Q: The target is a SpoVG family protein: MNRQQNAVRPSESPPMEIEVKIYRPSPKGPVLADASVTLNGCFAIRGVQVREGKNGPFISMPSRQVRGEYRDICFPCTREFKQSFDQAVLNAYRMELTQDMEQPPEEQLEQDGPALGGMTM

The starting minibinder is: SSRREAQDAIEDARLDAGTEIVARGGRISPANRRRLYERMRRYFRRKGVSPRRAEYEIENFLDLFPSQ

Backbone model:
Amino acid sequence: MNRQQNAVRPSESPPMEIEVKIYRPSPKGPVLADASVTLNGCFAIRGVQVREGKNGPFISMPSRQVRGEYRDICFPCTREFKQSFDQAVLNAYRMELTQDMEQPPEEQLEQDGPALGGMTM
Amino acid sequence: SSRREAQDAIEDARLDAGTEIVARGGRISPANRRRLYERMRRYFRRKGVSPRRAEYEIENFLDLFPSQ
Repeated sequence: MNRQQNAVRPSESPPMEIEVKIYRPSPKGPVLADASVTLNGCFAIRGVQVREGKNGPFISMPSRQVRGEYRDICFPCTREFKQSFDQAVLNAYRMELTQDMEQPPEEQLEQDGPALGGMTM
Repeated sequence: SSRREAQDAIEDARLDAGTEIVARGGRISPANRRRLYERMRRYFRRKGVSPRRAEYEIENFLDLFPSQ
């Protein structure tokens, strides 16, 4: 009784809105971009990064150093949300990377390996 | 074990436990907390996460969810 009356049931909540703003996108790592993520228009997370990994880009959550170890200060708690979160950030990165590469930059060393090259299939 | 491997293990353990907790309504009974604690501790041992780091990560994660 009390459990059904007082608990939020799984899968009945609306999907969380995930808005992403990408900063300084780069086709080459180790840091491919910085990101800010806003949840439901009302909770902001700064310090998210897109980083190059062995198996392609991955999302790094903000962390702080505690007794010599870095520990995430926030993170998705479920696999479904982690998938949505990571996809939102990576999609935003790819979109911003394409837009930046379409404008002539004043100084650009390499164009090899844009986001597509870092995400081989 | 590498730093990357330890971080991956911590993230995976959180997702595994968190997904189950949320699927059960987002609250943890004392019995379920003890079961999840031991499951996470065994996983961290297999992955080479130090006992001190494991205890910290498990306690801080499970404490995010209200008890029954």

A: All structures and binding changes here are computed predictions, not measurements.

Q: The binder's Glu11 lies near the target's like-charged Asp72, and its Val22 rests on target Thr78. What does isoleucine in place of both do to the predicted strength of the complex?

A: It weakens it greatly, and the model finds no reliable pose. Any relief of charge repulsion seems outweighed, though either swap could be responsible.

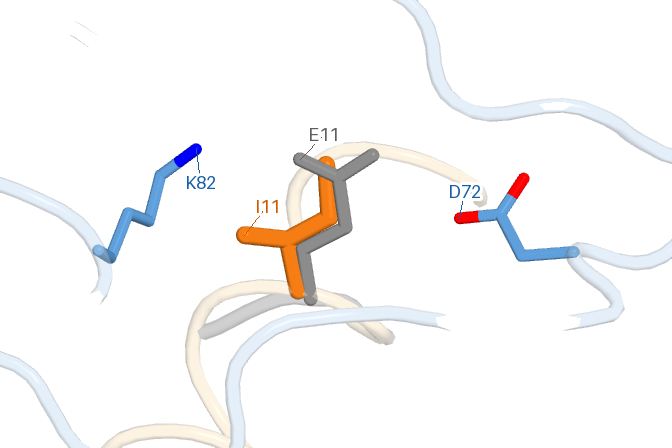
Isoleucine (orange) in place of Glu11 (gray), laid onto the earlier pose, with target Asp72 and Lys82 (blue). Throughout, dashed lines are the polar contacts of just the one model drawn; the discussion ignores those that don't recur across predictions.

Q: Binder Thr19 hydrogen-bonds to the target backbone at Cys77 and Arg79. With aspartate in its place, is the binder expected to hold on more firmly?

A: No, about as firmly, so the starting design stays. Asp19 keeps the Arg79 backbone bond and adds packing and a salt bridge there, perhaps offset by losing the Cys77 bond.

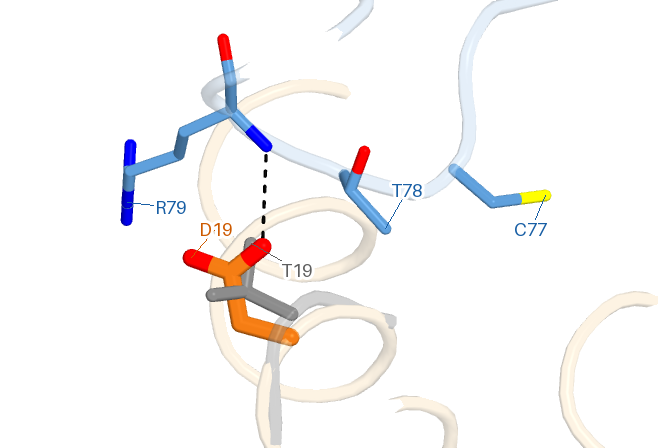
Aspartate in place of Thr19, with target Cys77, Thr78 and Arg79.

Q: Binder Leu15 nestles against target Thr78, Arg79 and Lys82. Is isoleucine there, with leucine in place of Glu11, predicted to enhance affinity, reduce it or neither?

A: To reduce it sharply, with no dependable pose. Both variants that make position 11 hydrophobic fare poorly, but neither isolates that swap.

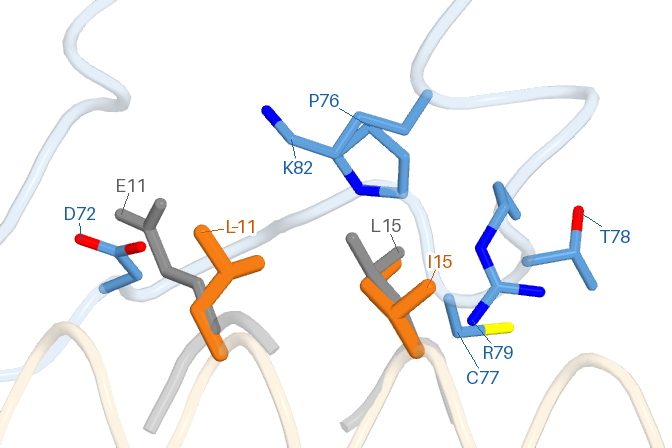
Isoleucine in place of Leu15 and leucine in place of Glu11, with target Asp72, Arg79 and Lys82.

Q: Binder Arg14 pairs with target Asp72 and lies against Phe75, while binder Arg52 sits near target Arg67. Would isoleucine in place of Arg14 and leucine in place of Arg52 make modelled binding worse or better?

A: Far worse, and the binder's placement becomes uncertain. Losing the Asp72 salt bridge may cost more than easing repulsion from Arg67 saves.

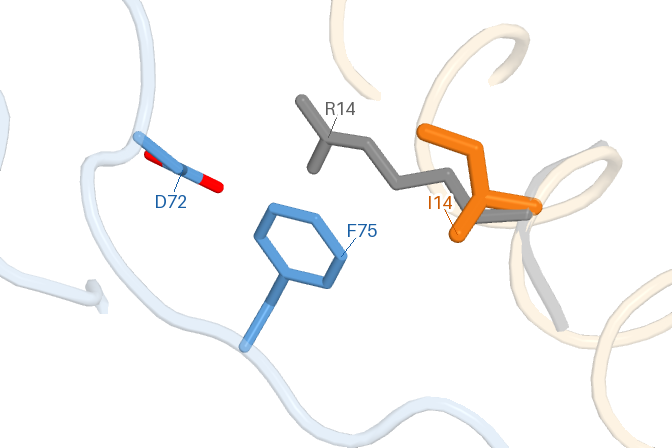
Isoleucine in place of Arg14, laid onto the earlier pose, with target Asp72 and Phe75.

Q: Ala6, in the binder's first helix, has no steady target contact. Does valine in its place leave predicted affinity intact?

A: It actually increases it, making this the best design so far. Val6 makes no lasting contact either, so the contacts don't explain the gain.

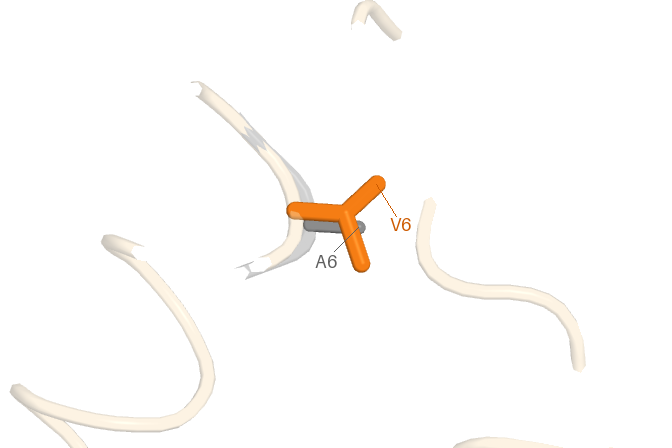
Valine in place of Ala6, with no target residue close enough to draw.

Q: Keeping Val6, what does arginine in place of Glu38, off the interface in the binder's second helix, do to computed binding strength?

A: Nothing notable, so Glu38 stays. Arg38 doesn't engage the target either, which probably explains why reversing the charge matters so little.

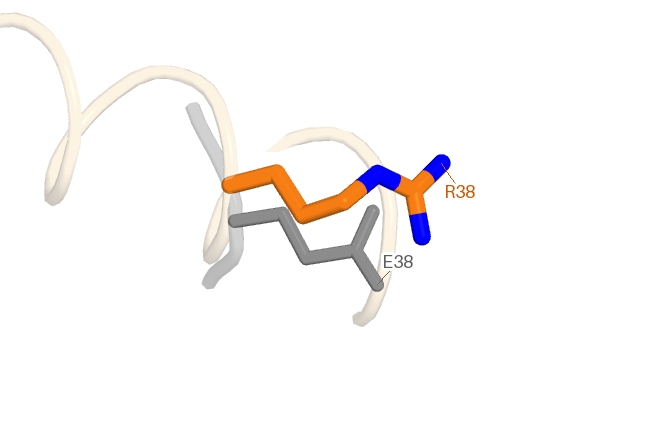
Arginine in place of Glu38, with no target residue close enough to draw.

Q: Phe61, in the binder's third helix, touches target Phe75 and Cys77. With aspartate there and glutamine in place of Leu15, is a firmer hold predicted?

A: No, a much looser one, without a convincing pose. Both swaps put polar groups where hydrophobic side chains packed, and shielding such groups from water is likely costly.

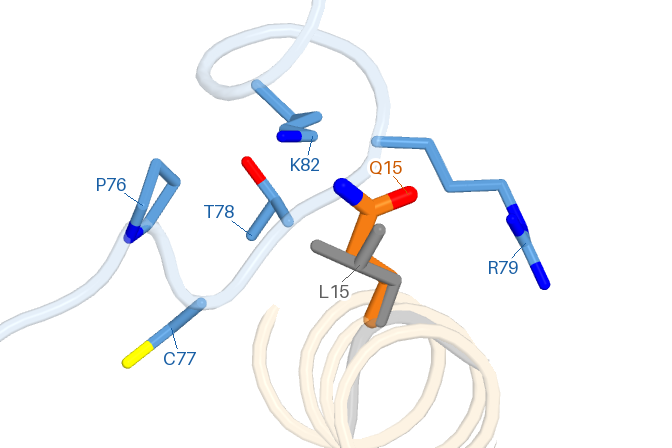
Glutamine in place of Leu15, laid onto the earlier pose, with target Thr78, Arg79 and Lys82.

Q: Binder Asp12 makes a salt bridge and a backbone hydrogen bond to target Arg79. Binder Thr19 now touches target Thr78 and bonds to the Arg79 backbone. How would you categorise glutamate in place of Asp12 with aspartate in place of Thr19?

A: As affinity-enhancing in the model, and both join Val6 in the best design so far. Glu12 keeps the salt bridge without the backbone bond, Asp19 adds a second bridge to Arg79, and binder Glu11 gains one to target Lys82. Acids probably suit this positive patch. Asp19 alone was neutral earlier, so the gain may need Glu12 or the combination.

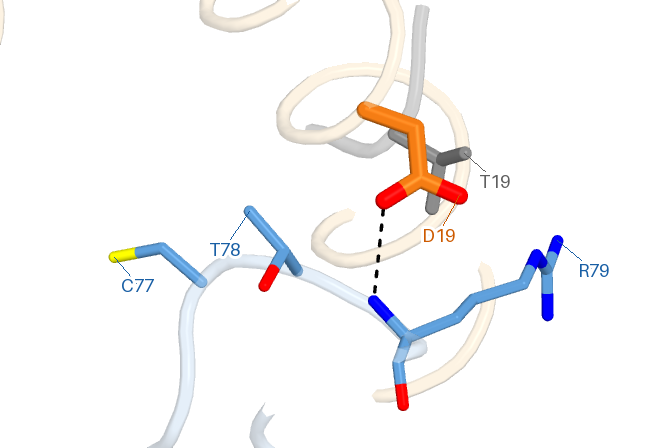
Aspartate in place of Thr19, with target Cys77, Thr78 and Arg79.

Q: Binder Glu12 and Leu15 both contact target Arg79. Would proline in place of Glu12 and methionine in place of Leu15 make predicted binding worse or better?

A: Much worse. Met15 keeps leucine's partners and reaches target Cys77, but the pose shifts, Pro12 makes no salt bridge, and binder Asp19 loses its bond to the Arg79 backbone. Proline cannot donate a backbone hydrogen bond and may distort the helix, though methionine could share the blame.

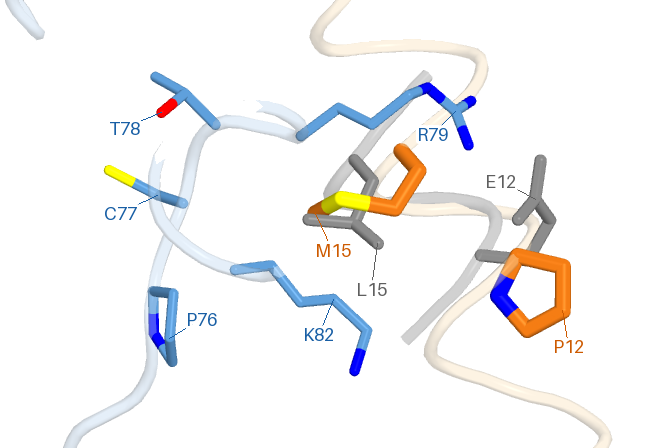
Methionine in place of Leu15 and proline in place of Glu12, with target Cys77, Arg79 and Lys82.

Q: Does valine in place of Arg14, the partner of target Asp72 and Phe75, leave computed affinity intact?

A: No, it drops steeply. Val14 still touches Phe75, but the salt bridge is gone, and binder Leu64 and Phe65 lose contact with target Phe75 and Cys77, respectively. Despite some new packing elsewhere, this lone swap suggests that a small hydrophobic group cannot replace arginine's charge and reach.

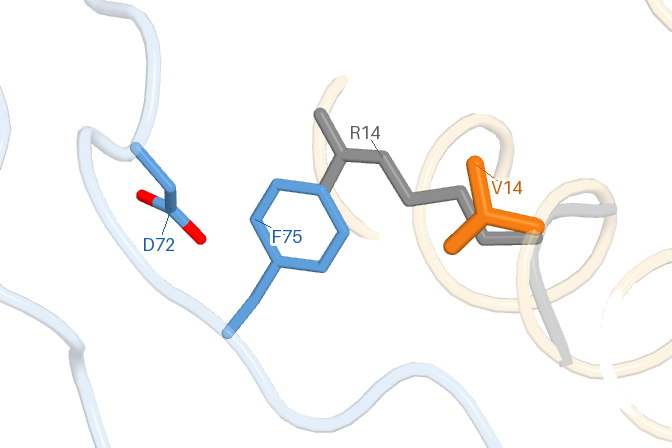
Valine in place of Arg14, with target Asp72 and Phe75.

Q: Binder Asp16 only grazes target Arg79, against which binder Leu15 packs. What do alanine in place of Leu15 and serine in place of Asp16 do to the modelled complex?

A: They weaken it greatly. Ala15 retains Arg79 but loses target Thr78 and Lys82, while Ser16 still just brushes Arg79. Alanine is probably too short, although the two effects aren't separated.

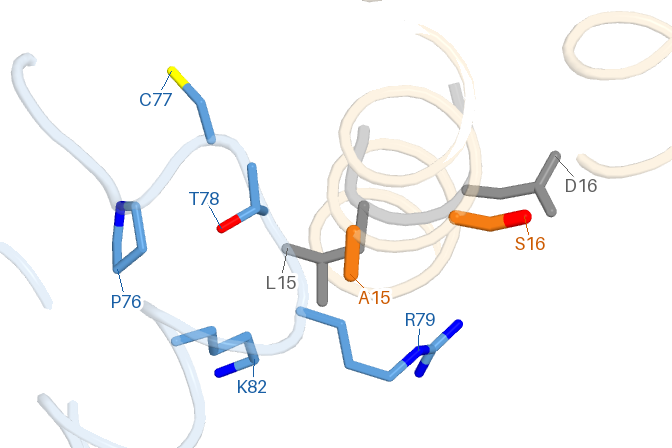
Alanine in place of Leu15 and serine in place of Asp16, with target Thr78, Arg79 and Lys82.

Q: Arg53, in the binder's third helix, forms a salt bridge with target Glu69 but sits near target Arg71. Would tyrosine in its place give a firmer predicted hold?

A: No, a less firm one. Tyr53 leans on Glu69 and bonds to the backbone of target Tyr70, and binder Glu57 pairs with Arg71. These gains apparently fail to repay losses that include the Glu69 salt bridge and binder Gln7's hydrogen bond to target Asp72.

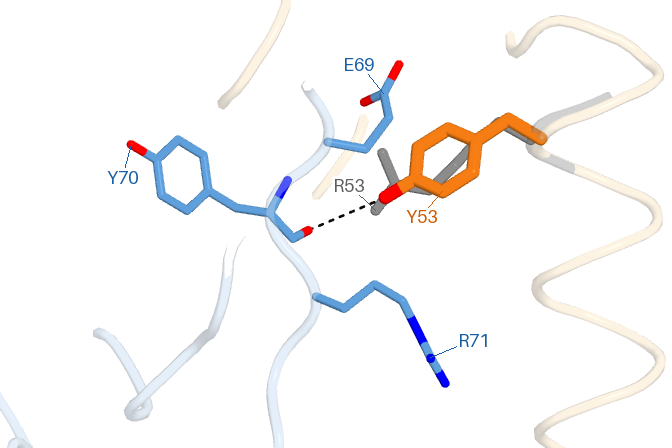
Tyrosine in place of Arg53, with target Glu69, Tyr70 and Arg71.

Q: How would you categorise arginine in place of Gln7, which bonds to target Asp72, plus phenylalanine in place of Leu15, beside target Arg79?

A: As strongly affinity-reducing in the prediction. Phe15 adds contacts with target Pro76 and Cys77, but Arg7 merely skims target Phe58, and Asp72 loses its bonds to binder positions 7 and 14. The extra packing seems not to cover those polar losses.

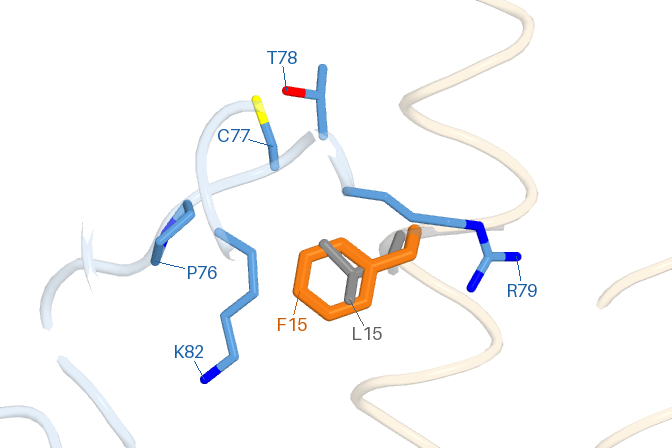
Phenylalanine in place of Leu15, with target Pro76, Cys77, Thr78, Arg79 and Lys82.

Q: Would phenylalanine in place of both Leu15 and Asp19, each touching target Arg79, make computed binding worse or better?

A: Far worse, with no trustworthy pose. Phenylalanine cannot form Asp19's salt bridge, and two rings a helical turn apart may crowd the patch.

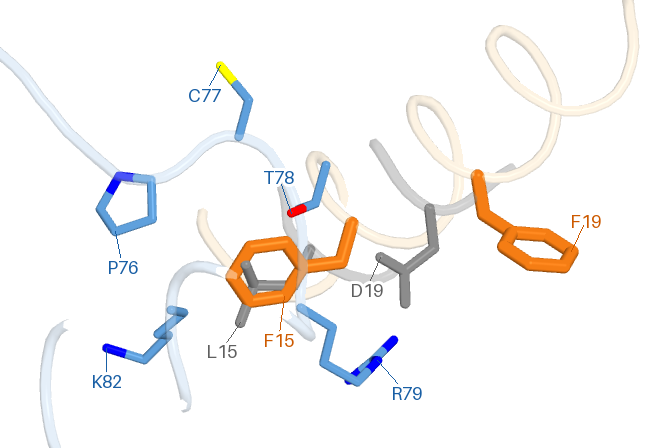
Phenylalanine in place of Leu15 and Asp19, with target Thr78, Arg79 and Lys82.

Q: Binder Arg14 and Leu15 together reach from target Asp72 to Lys82. Do tyrosine in place of Arg14 and isoleucine in place of Leu15 leave predicted affinity intact?

A: No, it falls sharply, and no clear binding arrangement emerges. Tyrosine lacks the charge to pair with Asp72, and isoleucine branches closer to the backbone than leucine; either could matter.

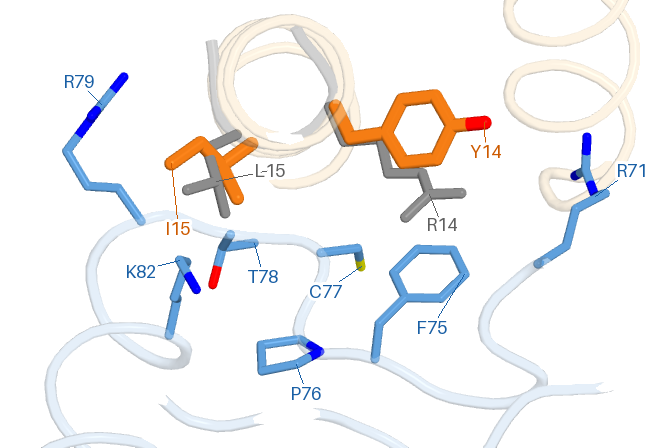
Isoleucine in place of Leu15 and tyrosine in place of Arg14, with target Phe75, Thr78 and Arg79.

Q: Binder Arg3 brushes target Tyr70, and binder Arg4 rests on target Phe58. What do valine in place of Arg3 and serine in place of Arg4 do to modelled binding strength?

A: They weaken it. Neither new residue keeps a steady contact, and binder Gln7 loses its bond to target Asp72. Although contacts form elsewhere, long side chains may help anchor this end of the first helix.

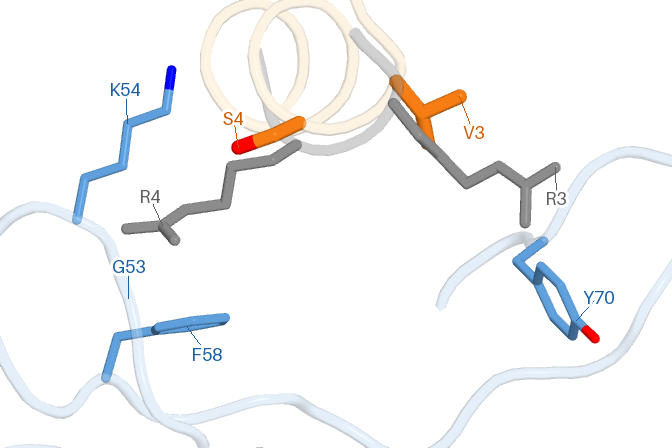
Serine in place of Arg4 and valine in place of Arg3, with target Phe58 and Tyr70.

Q: Binder Asn60 has no steady target contact, while Phe65, in the loop after the third helix, touches target Cys77. With threonine in place of Asn60 and tryptophan in place of Phe65, is the binder expected to hold on more firmly?

A: Yes, more firmly, and both swaps are kept. Trp65 still meets Cys77, Thr60 stays off the interface, and binder Glu57 comes near the like-charged target Asp72. The larger ring may fit better, but the contacts don't establish why this variant gains or which swap helps.

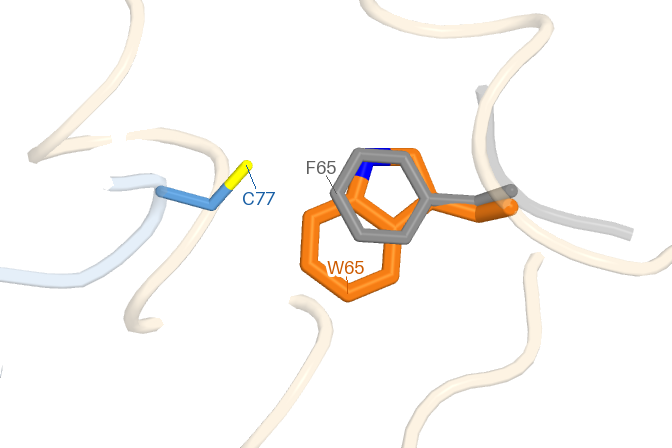
Tryptophan in place of Phe65, with target Cys77.

Q: Which design is best overall?

A: The one carrying Val6, Glu12, Asp19, Thr60 and Trp65, which has a confidently modelled interface and is predicted to bind far better than the start: SSRREVQDAIEEARLDAGDEIVARGGRISPANRRRLYERMRRYFRRKGVSPRRAEYEIETFLDLWPSQ

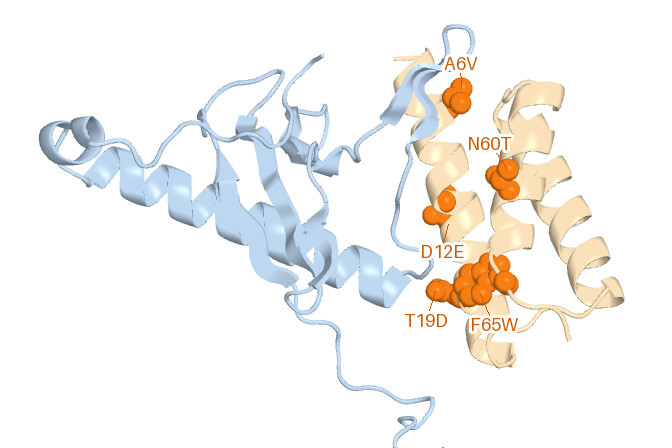
The final complex, with the target pale blue, the binder pale orange and side chains that differ from the start as orange spheres.

Q: What does this target want from a binder?

A: The predictions favor a first helix that matches the target's charges: acids at binder positions 12 and 19 for target Arg79, glutamate at 11 for Lys82, and arginine at 14 for Asp72 and Phe75. Leucine appears to suit position 15, since every variant replacing it fares far worse, though always alongside another swap.

Around that core, the favored design keeps Arg4 against target Phe58, Gln7 bonded to target Asp72 and Arg53 paired with target Glu69. Its hydrophobic Phe61, Leu64 and Trp65 cover the target's Phe75 and Cys77. The predictions argue against trading salt bridges for packing, especially at position 14, and more tentatively against proline in the first helix, short side chains at 3 and 4, or a charge at 61.